# Mutational analysis of a minibinder against a Sphingomonas DUF6916 protein

The target is a DUF6916 domain-containing protein from Sphingomonas: MTMADDMLVCENFERHIGTIFVLTDEAGQVADLALTEVTALSASSGAERRAQFSVLFKSSEATIRPQAIYSLSHAEMGDMALFLVPVAQDKSGVSYEACFG

The starting binder has 64 residues: SREREEREAQVRIVLNAIEVAKDSGNKKLLKAALEFAKEHIPEMEPYLSEEDFKEFIELVKKYQ

Predicted starting complex, target first:
């Protein structure tokens, strides 16, 4: 297994809304991303499924990071690589979206 | 071989982002994923089948 895909399901992210995922960029710099939202994109069966979903992360950094694959780590979910896209910016920081399917 | 596995995983991440964005109608995410793929095609191509590479090129042209 080239990544921890078994852990990357909608309900696992939902359990960790409000927690910090630590981003490490190519230069070795780190940033804290708070998981703010999990959105199921389609649901055709019971409570849990490998359906498509998206998540939003919020950074307090002033600088917008470009869309790219970033390494993230989480105390409970472990290490992952996600394609993050900046989708919004406000006074408190930048929001990034990742999609899963 | 660790580097090869990492590159293959990165290609799958990008392909998956494109597919999910298409299925959900998320045009902003789709444009971003295609821009990333276009920018990184030389690095990705050795890890793609000929069929996947042709699909990438067609998608980039279609959503330009």
């Amino acid at each position: 297994m080239t990544m921890a895909d078994d852990m990357l399901v909608c309900e696992n992210f939902e359990r960790h809304i409000g927690t910090i995922f630590v981003l490490t960029d190519e230069a070795g710099q780190v940033a804290d991303l708070a998981l703010t939202e999990v959105t199921a994109l389609s649901a055709s069966s019971g409570a849990e499924r490998r359906a498509q979903f998206s998540v939003l992360f919020k950074s307090s950094e002033a600088t917008i990071r470009p869309q790219a694959i970033y390494s993230l780590s989480h105390a409970e979910m472990g290490d992952m690589a996600l394609f993050l896209v900046p989708v919004a910016q406000d006074k408190s920081g930048v929001s990034y979206e990742a999609c899963f399917g | 071989s660790r580097e090869r596995e990492e590159r293959e995983a990165q290609v799958r991440i990008v392909l998956n982002a494109i597919e999910v964005a298409k299925d959900s109608g998320n045009k902003k995410l789709l444009k971003a994923a295609l821009e990333f793929a276009k920018e990184h095609i030389p690095e990705m191509e050795p890890y793609l089948s000929e069929e996947d590479f042709k699909e990438f090129i067609e998608l980039v042209k279609k959503y330009q």

The site lies mostly on β-strands, where target Ile69, Phe83, Val85, Cys99 and Phe100 form a hydrophobic surface, accompanied by polar Gln52, Gln67 and Glu97. The binder covers it with its first two helices and their connecting loop. All structures and binding outcomes described here are computed, not measured.

1. Phe36Trp/Gln64Leu changes a second-helix residue resting on target Ala68, Ile69 and Phe83, along with the binder's C-terminal residue, which has no lasting target contact. The pair can be regarded as a predicted upgrade to binding, and the variant becomes the parent, the design on which further mutations are built and judged. Trp36 keeps the same partners and Leu64 gains none. The larger ring probably covers the hydrophobic patch more fully, although neither mutation is tested alone.

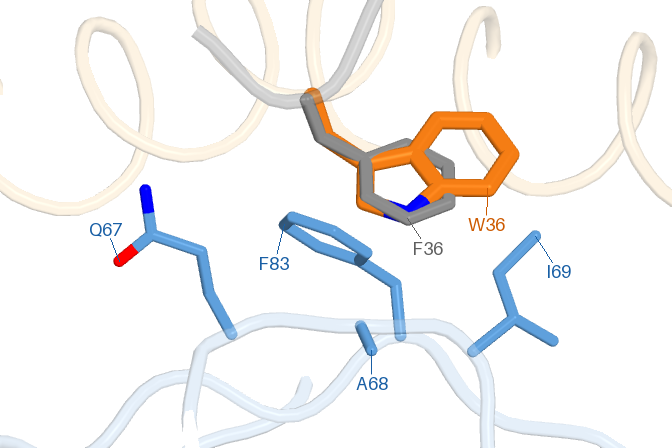
Phe36Trp, with the old side chain in gray, the new in orange, and target Gln67, Ala68, Ile69 and Phe83 in blue. Throughout, dashed lines are the polar contacts of just the one model drawn; some don't hold up in repeat predictions, and the text doesn't count them.

2. Val20Thr/Asn26Met alters a first-helix valine lying against target Gln52, Cys99 and Phe100, and a loop asparagine hydrogen-bonded to target Glu97. With both in place, predicted binding stays level, and the parent is kept. Thr20 trades Phe100 for target Gly101, while Met26 lies against target Leu41, Ser54, Glu97 and Cys99. The added packing may offset the loop's lost hydrogen bond.

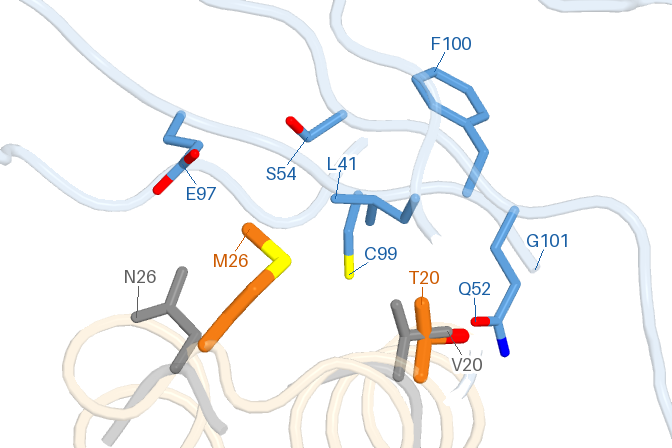
Val20Thr/Asn26Met among target Leu41, Gln52, Glu97, Cys99 and Phe100.

3. Ala33Pro replaces a second-helix alanine that touches target Phe83. The variant is expected to underperform the parent by a wide margin and is dropped. No reliable bound arrangement emerges, plausibly because proline, lacking an amide hydrogen, disrupts the helix where it meets the target.

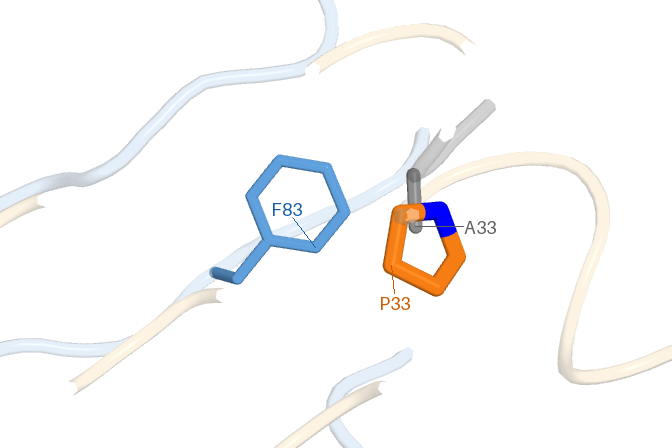
Ala33Pro beside target Phe83.

4. Asn16Arg/Leu29Glu changes a first-helix residue that grazes target Cys99, Phe100 and Gly101, and a second-helix leucine seated on target Val85 and Cys99. The variant shows reduced binding in the prediction and is set aside. Arg16 hydrogen-bonds to the Gly101 backbone, while Glu29 keeps the leucine's partners but sits near target Glu97. Repulsion between the two carboxylates is a likely cause, though the arginine may contribute.

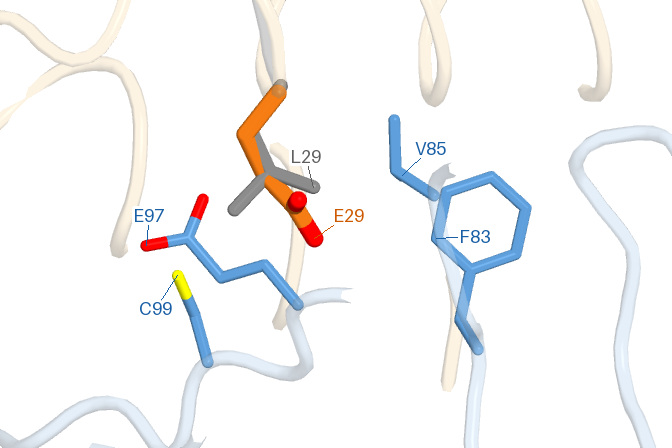
Leu29Glu with target Phe83, Val85, Glu97 and Cys99.

5. Val20Ser/Ala33Leu shrinks the side chain on target Gln52, Cys99 and Phe100 and enlarges the one on target Phe83. Against the parent, the computed result is far worse, and the pair is discarded. The binder can no longer be placed with confidence. Lost hydrophobic contact at position 20, crowding at position 33, or both could be responsible.

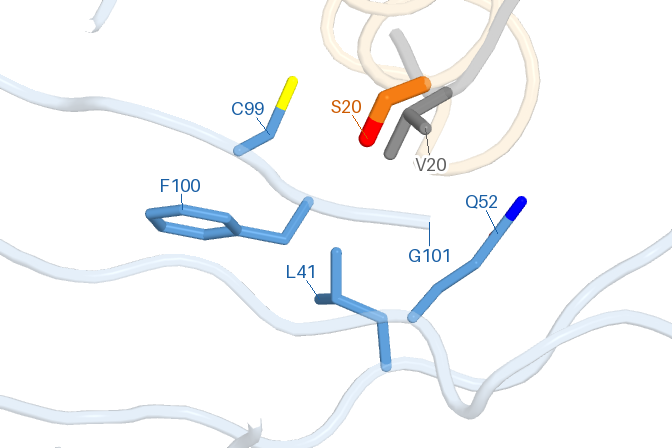
Val20Ser, superimposed on the parent's pose, with target Leu41, Gln52, Cys99, Phe100 and Gly101.

6. Glu19Tyr/Ala32Gly replaces a first-helix glutamate with no persistent target contact and a second-helix alanine nestled against target Gln67, Phe83 and Val85. In predicted binding this is neither a gain nor a loss, so the parent stands. Tyr19 finds no partner and Gly32 only brushes those three residues, suggesting that the alanine's methyl group contributes little.

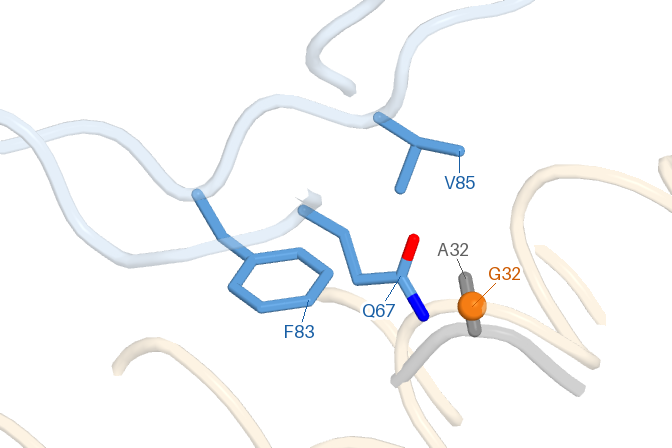
Ala32Gly facing target Gln67, Phe83 and Val85.

7. Ala32Met puts a long, flexible side chain where the alanine meets target Gln67, Phe83 and Val85. It amounts to a predicted downgrade and is not retained. Met32 reaches target Pro86 and makes a backbone hydrogen bond to Gln67, but loses Phe83. The helix may lie too close to the target here to accommodate the bulk.

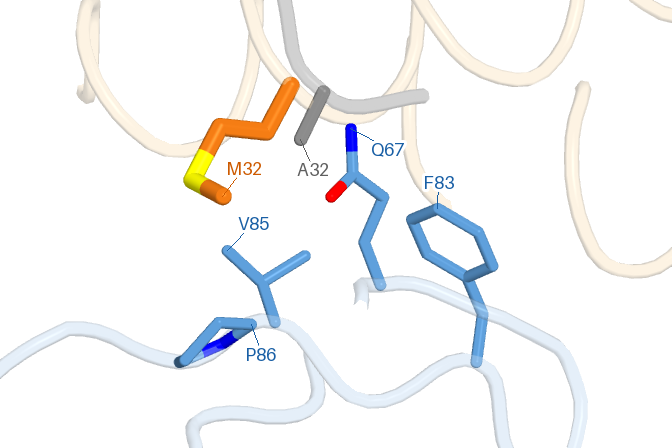
Ala32Met with target Gln67, Phe83, Val85 and Pro86.

8. Asp23Ile replaces a first-helix aspartate that hydrogen-bonds to target Gln52. With isoleucine in place, modelled binding falls, and the parent is kept. Ile23 only skims target Arg49 and Gln52, and binder Val20 also loses touch with Gln52. A hydrocarbon side chain apparently offers this polar spot little in exchange for the hydrogen bond.

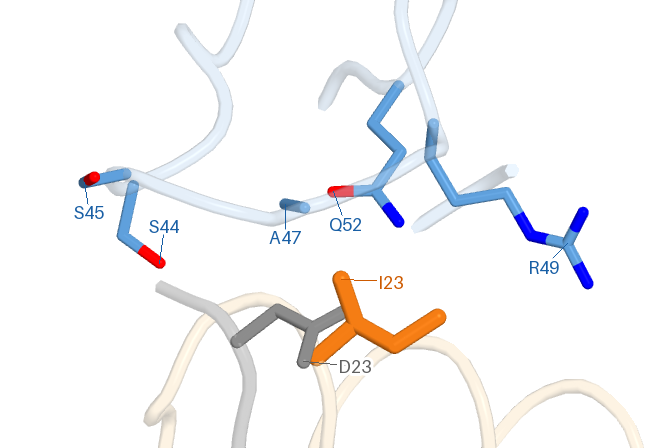
Asp23Ile near target Ser44, Arg49 and Gln52.

9. Gln10Ile/Val20Ala alters two first-helix residues, one touching target Ile69 and the other target Gln52, Cys99 and Phe100. A binder carrying both is expected to fall far short of the parent, and neither is adopted. Ile10 still meets Ile69, but Ala20 loses Gln52, and binder Ile13 parts from target Phe83. Alongside rounds 2 and 5, this suggests that position 20 needs the bulk of valine or threonine, although it is never mutated alone.

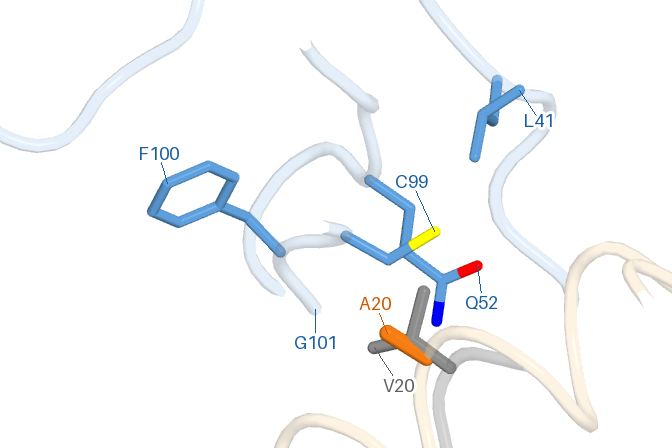
Val20Ala with target Leu41, Gln52, Cys99, Phe100 and Gly101.

10. Glu19Phe substitutes an aromatic ring for the glutamate that has no steady partner on the target. The variant shows essentially unchanged predicted binding and is not carried forward. Like tyrosine in round 6, Phe19 makes no lasting contact, so the position probably lies outside the interface.

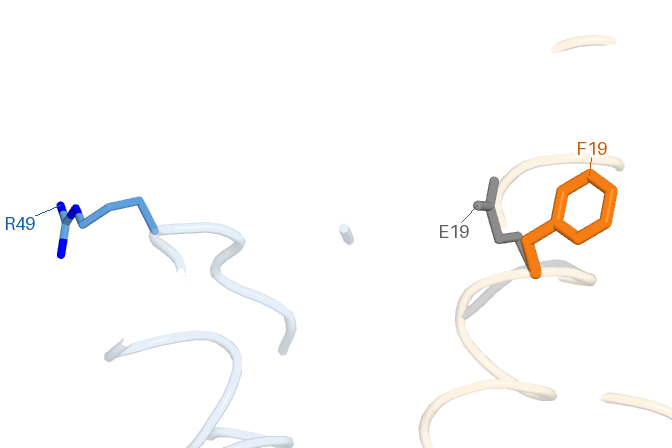
Glu19Phe and target Arg49.

11. Val14Ile adds one carbon to a first-helix residue with no consistent target contact. Compared with the parent, computed binding is better, and this variant becomes the new parent. Ile14 now reaches target Phe83. The extra length seems to close a small hydrophobic gap while preserving the β-branched shape.

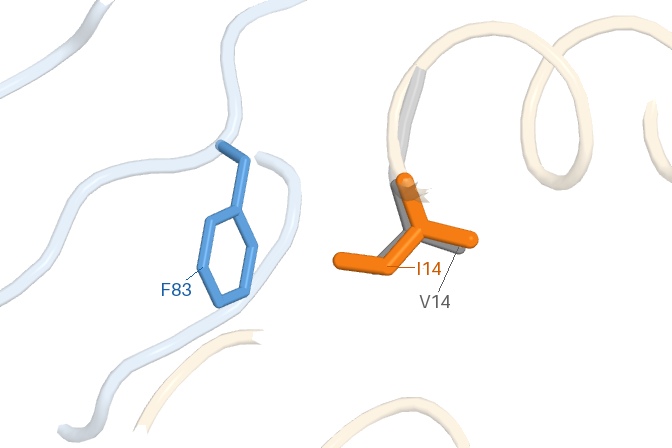
Val14Ile beside target Phe83.

12. Ser24Thr/Leu29Asn changes a first-helix serine touching target Leu41 and the leucine now resting on target Phe83, Val85 and Cys99. In terms of predicted binding, the pair is neither an advance nor a setback, and the parent stays. Thr24 adds contact with target Gln52, which binder Val20 and Asp23 both lose. Asn29 keeps Val85 and hydrogen-bonds to target Glu97, perhaps compensating for lost packing without the repulsion suspected in round 4.

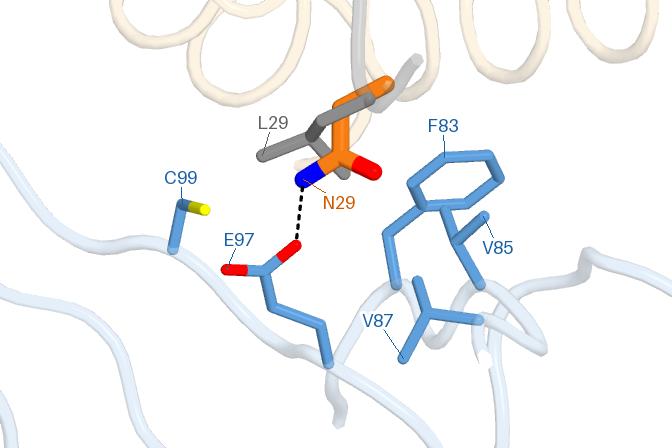
Leu29Asn among target Phe83, Val85, Val87, Glu97 and Cys99.

13. Leu29Val shortens that same leucine on target Phe83, Val85 and Cys99. It counts as a predicted upgrade and joins the parent. Val29 lies against target Val85, Glu97 and Cys99, while binder Asn16 now contacts target Phe100 and hydrogen-bonds to the backbone of target Gly101. A compact, uncharged side chain may let the first helix settle closer to the target.

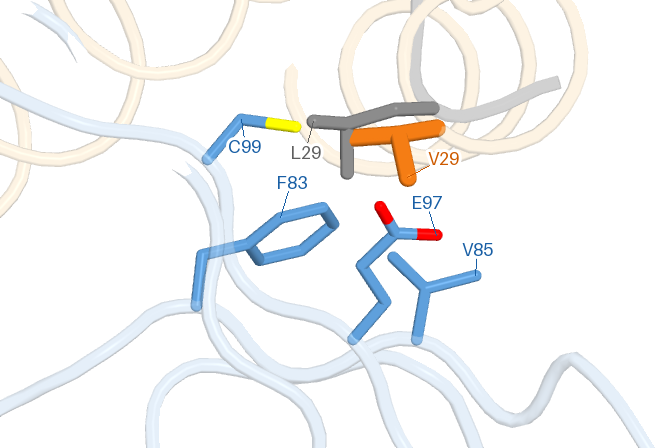
Leu29Val with target Phe83, Val85, Glu97 and Cys99.

14. Ala17Phe enlarges a first-helix alanine that contacts target Phe83. With the ring in place, predicted binding holds about level, so alanine is retained. Phe17 additionally reaches target Val85, Ala98 and Cys99, but binder Asn16 loses both recent contacts and binder Val29 loses Cys99. The gains and losses appear to cancel.

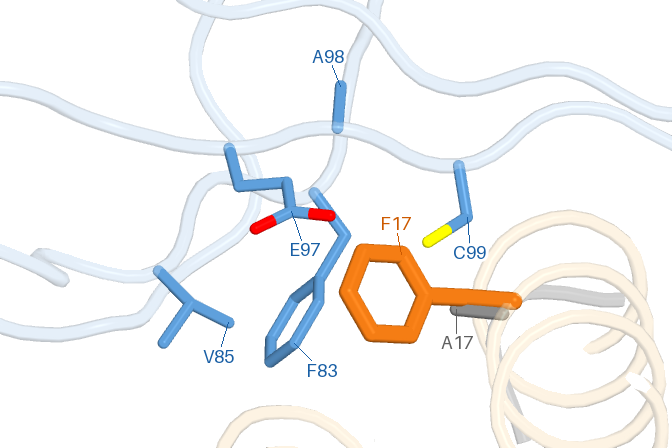
Ala17Phe with target Phe83, Val85, Glu97, Ala98 and Cys99.

15. Ile14Val restores the original residue where isoleucine touches target Phe83, this time with binder Val29 present. The reverted binder is expected to underperform the parent, and Ile14 stays. Val14 touches target Ile69 instead, and although binder Ile13 regains Phe83, binder Ala17 loses it. As in round 11, the reach of isoleucine seems to matter.

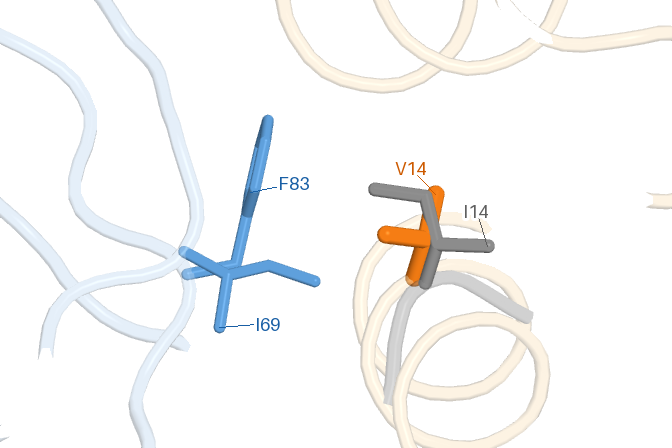
Ile14Val with target Ile69 and Phe83.

16. Ala32Ile replaces the alanine that sits against target Gln67, Phe83 and Val85 and hydrogen-bonds through its backbone to Gln67. The variant shows greatly reduced predicted binding and is rejected. Ile32 loses both Phe83 and that bond, while binder Asn16 separates from target Phe100 and Gly101, and binder Lys28 no longer packs against target Val87. As with methionine, excess bulk probably shifts the binder on the site.

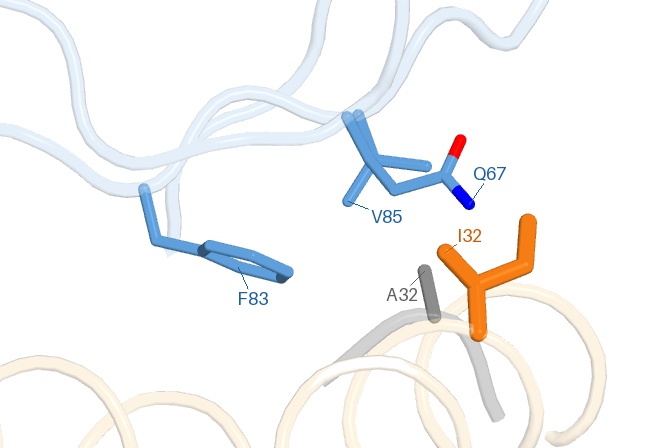
Ala32Ile against target Gln67, Phe83 and Val85.

The best design, Val14Ile/Leu29Val/Phe36Trp/Gln64Leu, has a confidently modelled interface and is predicted to bind far better than the starting binder: SREREEREAQVRIILNAIEVAKDSGNKKVLKAALEWAKEHIPEMEPYLSEEDFKEFIELVKKYL

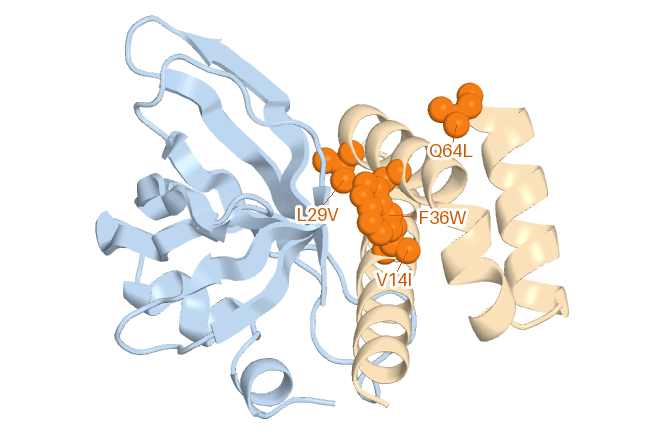
The final complex, with the target in pale blue, the binder in pale orange and the mutated side chains as orange spheres.

The predictions favor a closely fitted hydrophobic face around target Ile69, Phe83, Val85 and Cys99. On the binder, this means isoleucine at 14, compact valine at 29 and, on the evidence of paired mutations, tryptophan at 36 and a valine-sized residue at 20. Alanine suits positions 32 and 33 and suffices at 17. Around this core, the favored design hydrogen-bonds through Asn16, Asp23, Asn26, Lys28 and Glu35 to target Gly101, Gln52, Glu97, Val87 and Gln67, respectively. The predictions argue against bulk at 32, proline at 33 and a hydrophobic replacement for Asp23, and less directly against negative charge at 29, a smaller residue at 20 or a larger one at 33. Aromatic rings at 17 and 19 bring no predicted benefit.